Side-chain replacements in a minibinder against a Favolaschia claudopus bromodomain

The site on this bromodomain-containing protein from Favolaschia claudopus poses a mixed chemical problem. Aromatic, proline and aliphatic side chains lie among charged residues and exposed loop backbone, so a binder must cover nonpolar surface without leaving polar groups buried and unpaired.

Target sequence: MDMGQWLFCSATILKLKKQNFAYPFLRPVDYVMLCLPQYPSIVRNPMDLSTIERKLESSNPEHLDSNPDHPRYLNVDEYIADVRLMVNNCLLFNGPENPVSGMAKRLEEAFDEEIKNIPAPGEVWRWSNCCSGSCSLTL

Starting minibinder, 68 residues: QEMTLEELEQAFEEFMEEVEEYVEENGDDDDEDEAFRYYVTQAIQYFAVMYRLLREREELRRRRRRRQ

Co-folded model of the target and the binder:
């Protein structure tokens, strides 16, 4: 994951975290507190936005975490797979009719829209490209 | 008093409306709001658990009626 891609992926997660439909996914599911002892046997690979952010932090090209015990992203596809995993875990455990699964689908739709602009390897990503495409600015 | 799926869904929609109003009035940049975000996350996850339990109960009741 190069610097342009890393900046883009990090900005995308921060943008998603601000949305109302992101609330269920901000932290790991605390299945002990929620009294869900079956959760780990159904959801074998838990994922959430805070874990994705920690893995992105370990993937910073300027401060790459070399510790083999600290997971990181080698490429954008691994990052995308974690977002898909997070959404699919929710659908698997809660079922498609659960309102929280509706929020997961909304999050995935927003993510899919953002990653249409993901830079190619070696492409220079600029904040101006992101701001011009996704927000209204008074100049 | 037994809660229906419809009543639970309505309560969830009302809760989400209250969250939206709070965020609009108070903003979302403050570190003091971290506790608010945590509680909202937990509340939504509790609604998801309750919804799952009520759906399972309705399915079991439907199966029992067909066997009788």
């Amino acid at each position: 994951m190069d610097m342009g891609q890393w900046l883009f992926c990090s900005a995308t997660i921060l943008k998603l975290k601000k949305q109302n439909f992101a609330y269920p996914f901000l932290r790991p599911v605390d299945y002990v507190m929620l009294c869900l002892p079956q959760y780990p046997s159904i959801v074998r690979n838990p994922m959430d936005l805070s874990t994705i952010e920690r893995k992105l932090e370990s993937s910073n090209p300027e401060h790459l975490d070399s510790n083999p015990d600290h997971p990181r992203y080698l490429n954008v596809d691994e990052y995308i797979a974690d977002v898909r995993l997070m959404v699919n875990n929710c659908l698997l455990f809660n079922g498609p009719e659960n309102p929280v699964s509706g929020m997961a689908k909304r999050l995935e739709e927003a993510f899919d829209e953002e990653i249409k602009n993901i830079p190619a390897p070696g492409e220079v990503w600029r904040w101006s490209n992101c701001c011009s495409g996704s927000c209204s600015l008074t100049l | 008093q037994e809660m229906t799926l419809e009543e639970l869904e309505q309560a969830f929609e009302e809760f989400m409306e209250e969250v939206e109003e709070y965020v609009e009035e108070n903003g979302d940049d403050d570190d003091e709001d971290e506790a608010f975000r945590y509680y909202v996350t937990q509340a939504i996850q509790y609604f998801a658990v309750m919804y799952r339990l009520l759906r399972e109960r309705e399915e079991l009741r439907r199966r029992r009626r067909r066997r009788q």

All structures and outcomes here are computed, not measured. The binder meets the target with two helices, and each mutant is built on and compared with the parent, the best design up to that point.

1. A48Q/Y51V alters helix 2. Binder Ala48 rests on target Val100 and hydrogen-bonds through its backbone to Asn98, while binder Tyr51 bonds to the target's Glu97 backbone and covers Glu97, Asn98 and Pro99. The mutant is far inferior by the score. It has no reliable binding geometry, perhaps because glutamine crowds a close approach or valine cannot replace the ring.

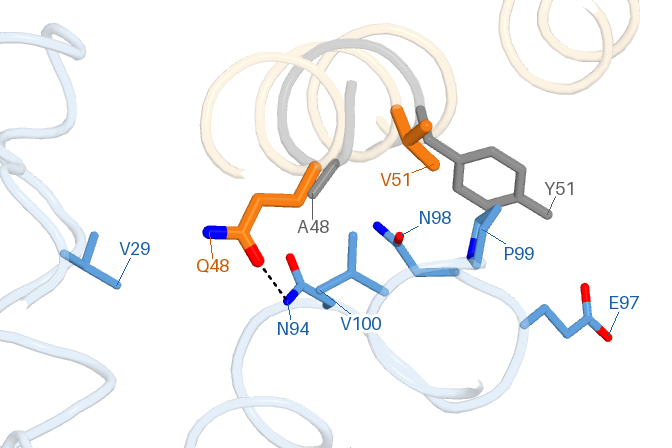
A48Q/Y51V near target Glu97, Asn98 and Val100, with old side chains gray, new ones orange and target residues blue. Dashes in these pictures mark polar contacts in a single prediction; only those that persist from model to model count as bonds in the text.

2. Q45Y/A48N/Y51H/R52F changes the same two positions along with Gln45, which bonds to the target's Pro24 backbone and touches Leu34, and Arg52, which lies against target Phe93 and bonds to its backbone. The set is predicted to be strongly deleterious. The binder cannot be placed with confidence, and no single replacement can be blamed.

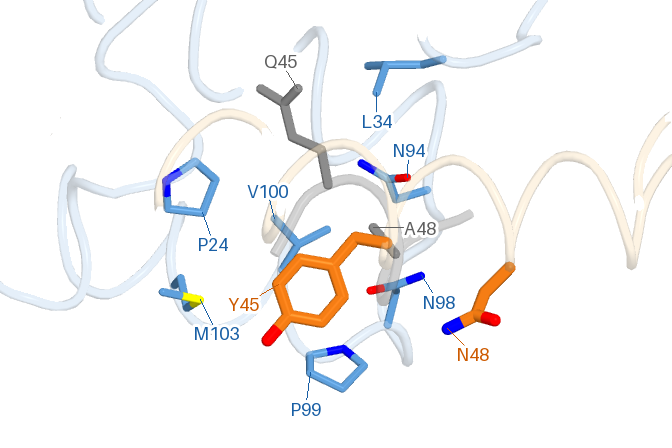
Q45Y/A48N beside target Pro24, Leu34, Asn98 and Val100.

3. V23R/R52K replaces a helix 1 valine that grazes target Tyr23 and the arginine at target Phe93. The pair is predicted to strengthen binding and is carried forward. Binder Arg23 lies on target Tyr23 and hydrogen-bonds to Asn20 and the Lys18 backbone, while Lys52 stays against target Phe93 without the hydrogen bond. The reach of Arg23 plausibly explains the gain, although it is not tested alone.

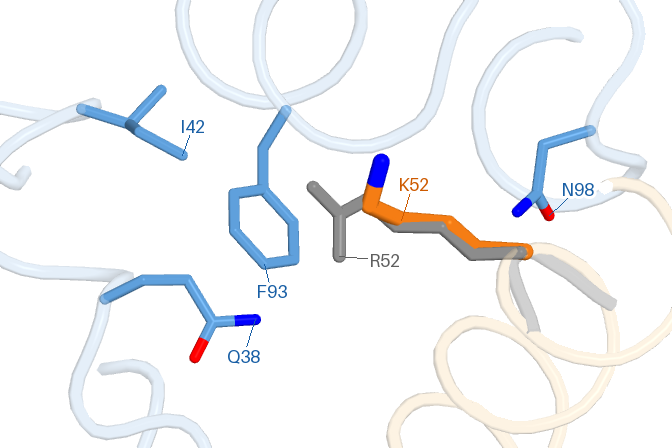
R52K with target Phe93 and Asn98.

4. F36H/Q42N exchanges Phe36, marginally in contact with target Tyr23, and Gln42, which has no regular partner. The effect is predicted to be neutral, and the parent stays. His36 and Asn42 only brush target Tyr23 and Met33, respectively, probably too lightly to matter.

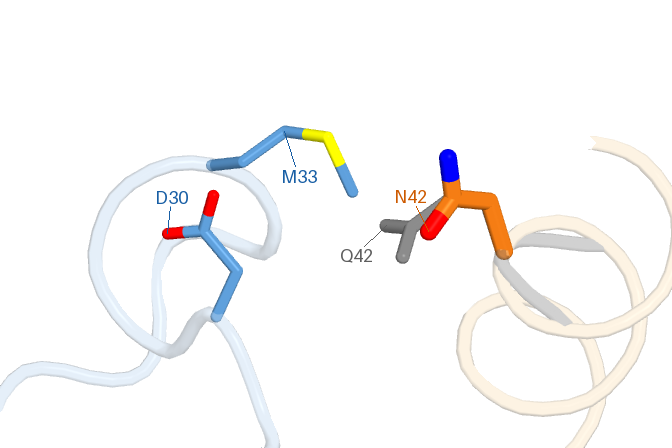
Q42N near target Asp30 and Met33.

5. F12W/Q45R enlarges Phe12, which sits on target Pro99 and Met103, and Gln45, at target Pro24 and Leu34. The mutant scores level with the parent and is not kept. Trp12 covers target Pro99 and Val100, and Arg45 adds bonds to the target backbone at Arg27 and Pro28. The cost of desolvating arginine may offset those bonds.

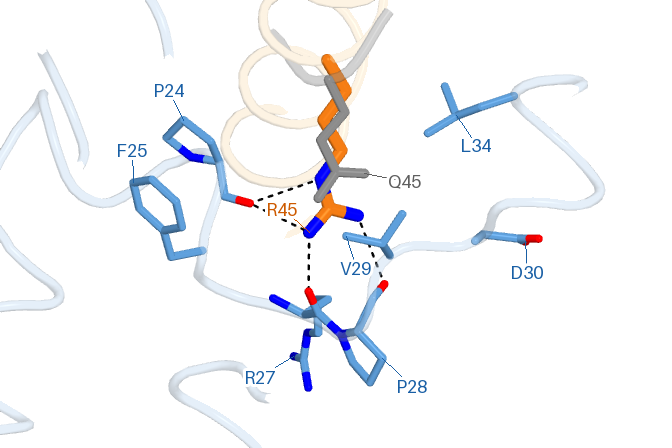
Q45R with target Pro24, Arg27, Pro28 and Val29.

6. I44V/A48P shortens Ile44, which lies against target Tyr23, Pro24 and Met103, and replaces the alanine at target Asn98 and Val100. The change is predicted to destabilize the complex severely. No dependable pose emerges. Proline lacks the amide hydrogen that a helix uses and is the likelier cause, though valine also removes nonpolar surface.

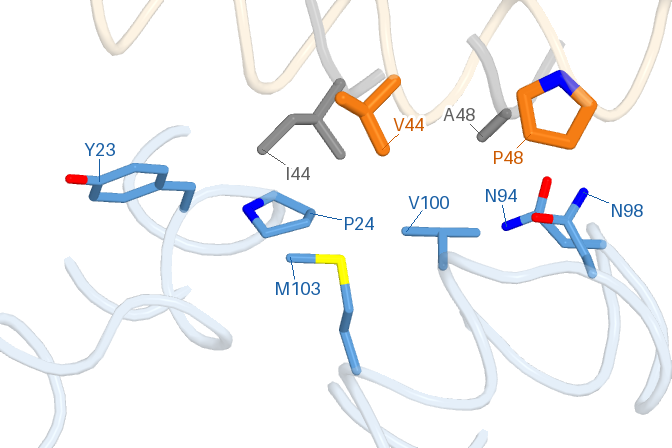
I44V/A48P facing target Tyr23, Pro24, Val100 and Met103.

7. V19D/Y46K puts charges in place of Val19, which contacts target Tyr23, and Tyr46, which contacts target Leu34. This is expected to hurt greatly. Asp19 hydrogen-bonds to target Tyr23, but Lys46 scarcely reaches target Leu34, and binder Val49 loses that leucine. The new bond probably cannot repay the cost of placing charge against nonpolar surface.

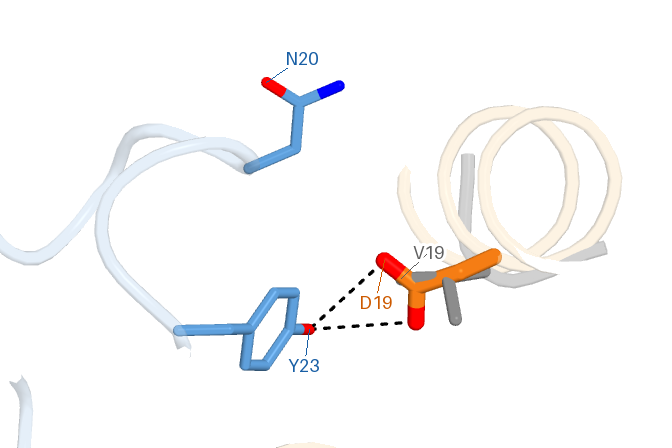
V19D beside target Asn20 and Tyr23.

8. R23Q/E34D/F36A/R55L replaces Arg23, bonded to target Lys18 and Asn20, and Phe36, at the edge of target Tyr23, together with Glu34 and Arg55, which form salt bridges to target Arg27 and Glu97. The mutant is inferior by the score. Gln23 retains only the contact with target Tyr23, and both bridges disappear, suggesting that the shorter side chains fall short of their polar partners.

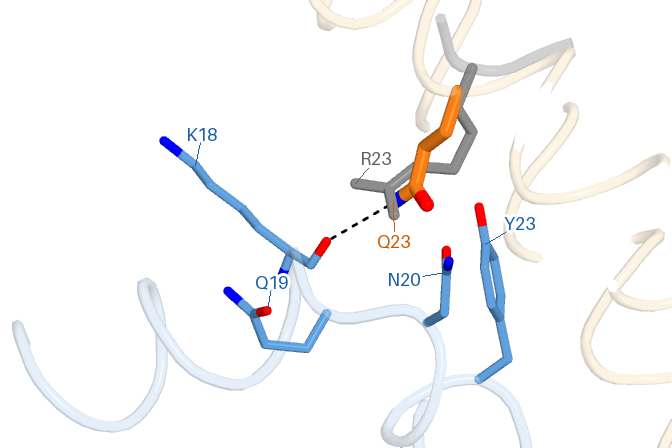
R23Q with target Lys18, Asn20 and Tyr23.

9. I44L/R55K makes conservative changes to the isoleucine on target Tyr23, Pro24 and Met103 and the arginine paired with target Glu97. It is predicted to be beneficial and becomes the parent. Leu44 meets target Pro24 and Met103, Lys55 keeps the salt bridge, and binder Met16 gains contact with target Met103. A better nonpolar fit is a possible reason, but the two effects are not separated.

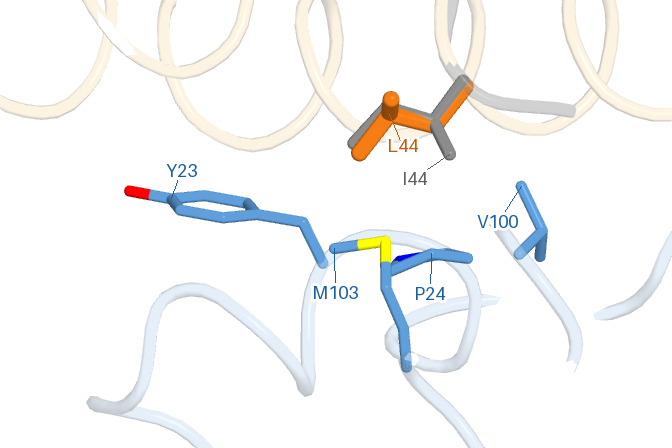
I44L among target Tyr23, Pro24, Val100 and Met103.

10. F12L/V19A/E20D/Q45H trims three helix 1 residues: Phe12 on target Pro99 and Met103, Val19 on target Tyr23, and Glu20, just within reach of target Asn20. It also replaces Gln45, which now touches target Val29 and bonds to the Pro24 and Arg27 backbone. The mutant is superior by the score, and all four replacements are kept. Asp20 hydrogen-bonds to target Asn20 and Tyr23, and binder Met16 joins Ala19 on that tyrosine. His45 lies against target Pro24 and Val29, keeping the Pro24 bond. Smaller side chains may let helix 1 settle more favorably.

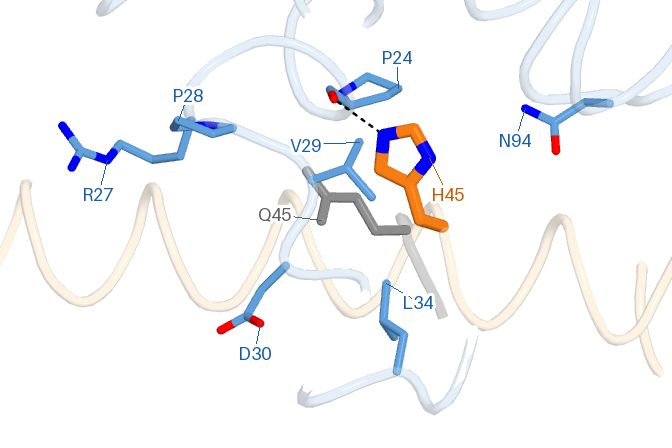
Q45H near target Pro24, Arg27 and Val29.

11. R37E/L53I reverses the charge of Arg37, which runs along target Leu26 and Arg27, and alters Leu53, which has no lasting contact. No appreciable change in binding is predicted, so the parent remains. Glu37 forms salt bridges to target Lys17 and Arg27, which may be worth little in competition with water.

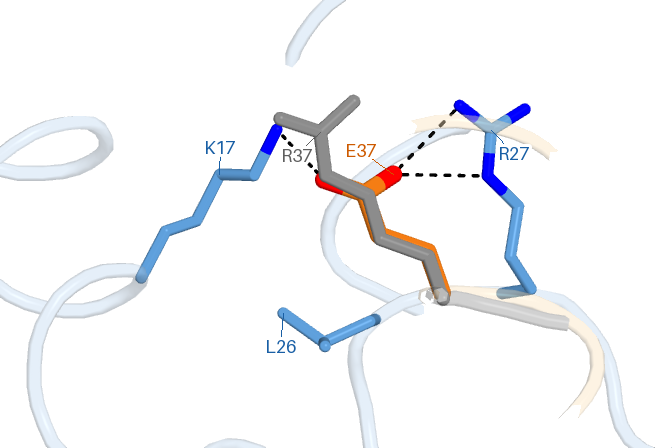
R37E with target Lys17, Leu26 and Arg27.

12. E34W/Q42Y/A48S/V49M enlarges four residues. Glu34 pairs with target Arg27, Gln42 now bonds to the target backbone at Pro28 and Asp30, and Ala48 and Val49 rest on target Val100 and Leu36. Binding is predicted to weaken sharply. The model finds no convincing arrangement, which again fits a lack of room at binder position 48, although lost polar contacts could also be responsible.

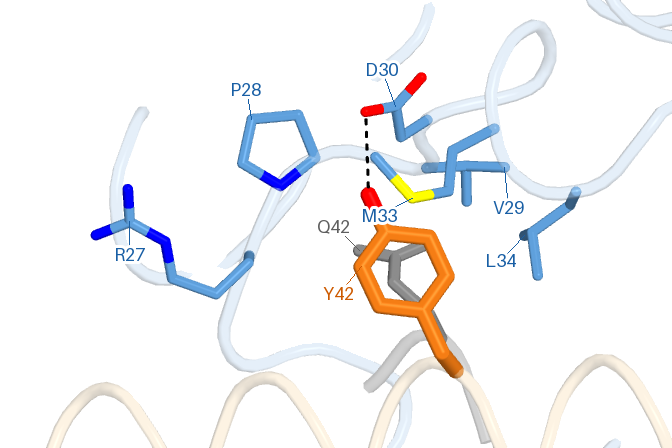
Q42Y beside target Pro28, Asp30 and Met33.

13. Q42M/Y51H replaces two residues that hydrogen-bond to target backbone, the glutamine at Pro28 and Asp30 and the tyrosine at Glu97. The pair is expected to hurt. Met42 still touches target Met33, and His51 target Asn98 and Pro99, but their backbone bonds are gone. Packing alone seems not to make up for them.

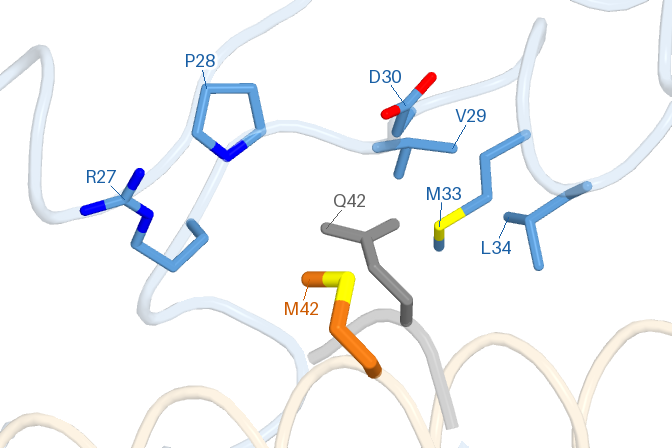
Q42M beside target Pro28, Asp30 and Met33.

14. E13D/R66N changes a residue on each helix, neither in persistent contact with the target. The result is a tie by the score, and the parent is retained. The new side chains also stay clear of the target, which likely explains the indifference.

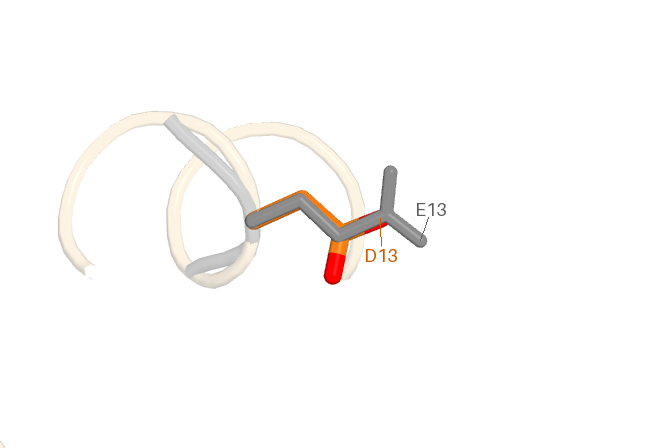
E13D, with no target residue near enough to draw.

15. E34D/Y46L shortens the partner of target Arg27 and replaces Tyr46, now only skimming target Leu34. The mutant is predicted to be neutral and is set aside. Leu46 remains peripheral, and Asp34 holds the salt bridge that it lacks in mutant 8, so its reach apparently depends on context.

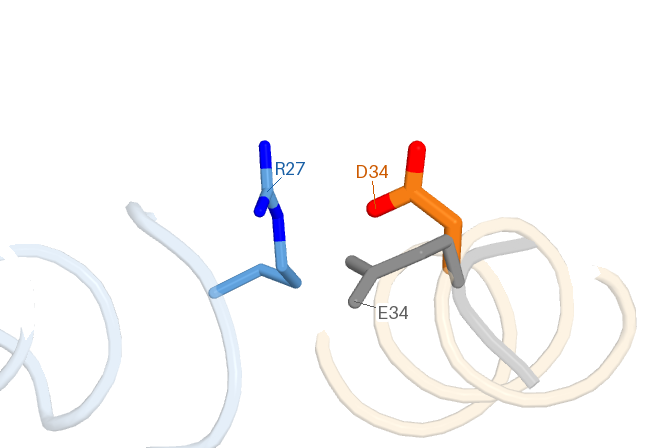
E34D opposite target Arg27.

16. L12V/D20V/R37W/Y38R affects Leu12 on target Pro99, Asp20 bonded to target Asn20 and Tyr23, Arg37 along target Leu26 and Arg27, and Tyr38 bonded to target Asp30. Predicted stability is about the same, leaving the parent in place. Val12 loses contact and those hydrogen bonds vanish, but Trp37 covers target Tyr23 and Leu26, and the binder's own Asp30 bridges to target Lys17 and Arg27. Gains and losses may cancel.

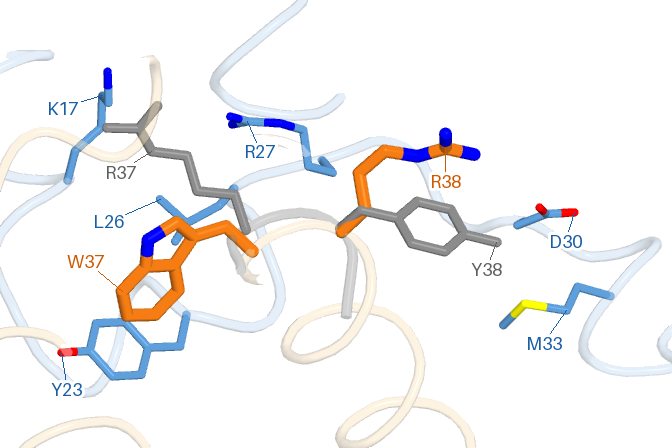
R37W/Y38R with target Tyr23, Leu26, Arg27 and Asp30.

17. H45Q/Y51E/K52H/K55R restores the starting residues at His45, on target Pro24 and Val29, and Lys55, paired with target Glu97. It also replaces Tyr51 and Lys52, bonded to the target backbone at Glu97 and Phe93. The combination is predicted to be highly deleterious. Its placement is too uncertain to give contacts, but Glu51 would remove a ring and bring negative charge near target Glu97.

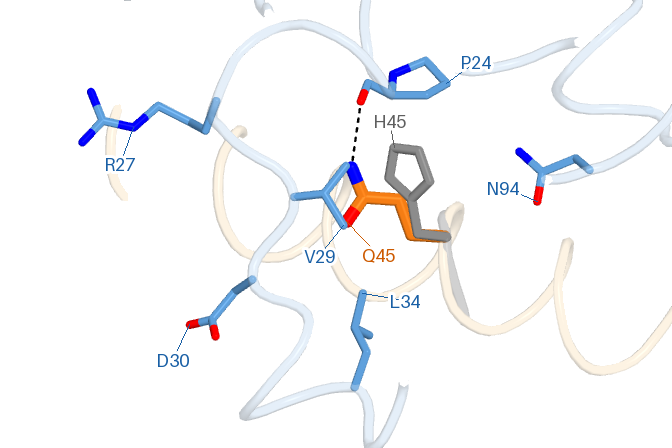
H45Q near target Pro24, Arg27 and Val29.

18. D20E/L44K/V49W/K52L replaces Asp20 at target Asn20 and Tyr23, Leu44 on target Tyr23 and Pro24, Val49 on target Leu36, and Lys52 at target Phe93 and Asn94. By the score, the mutant is far inferior. No trustworthy complex results. Burial of Lys44 on a nonpolar patch and the bulk of Trp49 are both plausible causes.

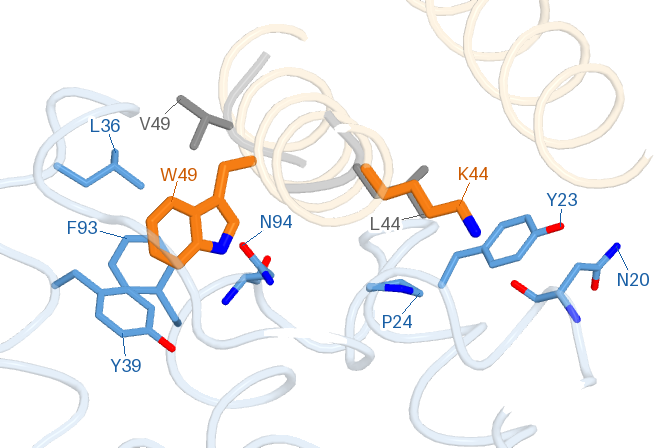
V49W/L44K overlaid on the parent's pose, with target Tyr23, Pro24, Leu36 and Phe93.

19. L12I/E18D/D28E/R37E changes Leu12 on target Pro99, the noncontacting Glu18, loop residue Asp28 at the fringe of target Lys18, and Arg37 along target Leu26 and Arg27. The set is expected neither to help nor to hurt and is not adopted. Ile12 keeps target Pro99, and Glu37 again bridges to target Lys17 and Arg27. The contacts do not explain why this brings no gain.

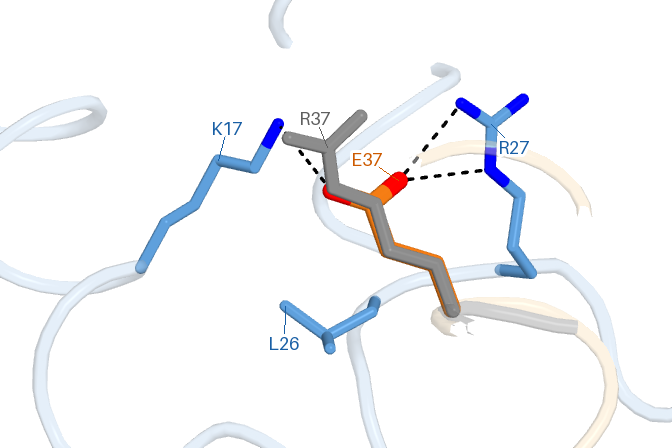
R37E facing target Lys17, Leu26 and Arg27.

The best design is mutant 10, which carries F12L/V19A/E20D/V23R/I44L/Q45H/R52K/R55K. It is far superior to the start by the score, and its interface is predicted with confidence.

Final sequence: QEMTLEELEQALEEFMEEADEYREENGDDDDEDEAFRYYVTQALHYFAVMYKLLKEREELRRRRRRRQ

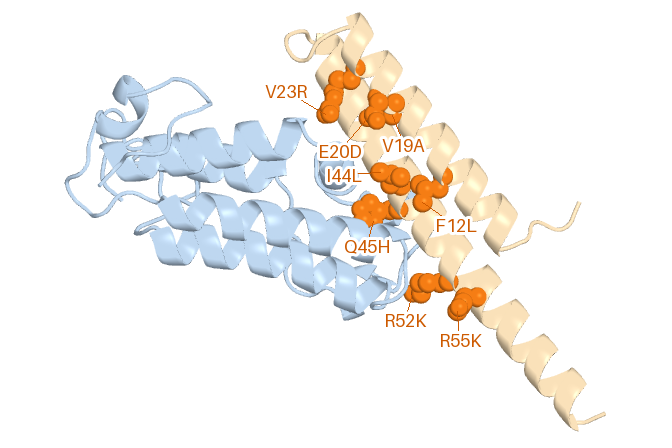
The final complex, with the target pale blue, the binder pale orange and side chains that differ from the start as orange spheres.

The predictions favor a nonpolar center, with binder Met16, Ala19, Val40 and Leu44 covering the patch formed by target Tyr23, Pro24 and Met103. Further along helix 2, they favor a small Ala48 against target Val100 and the ring and hydroxyl of Tyr51 across target Glu97 to Pro99. Every mutant that changes either residue is inferior, although none changes it alone.

Around this center, the predictions favor polar side chains that reach target backbone: Arg23 to Lys17 and Lys18, Gln42 to Pro28 and Asp30, His45 to Pro24, and Lys52 to Phe93. The bonds from Asp20 to target Asn20 and Tyr23 and from Lys55 to target Glu97 belong to the best design, but appear replaceable when other contacts form. Binder positions 12 and 37 tolerate varied side chains, and extra salt bridges from position 37 bring no predicted benefit. As inferred from combined replacements, the changes to avoid are anything larger than alanine at binder position 48, charge at 19 or 44, and loss of the tyrosine at 51.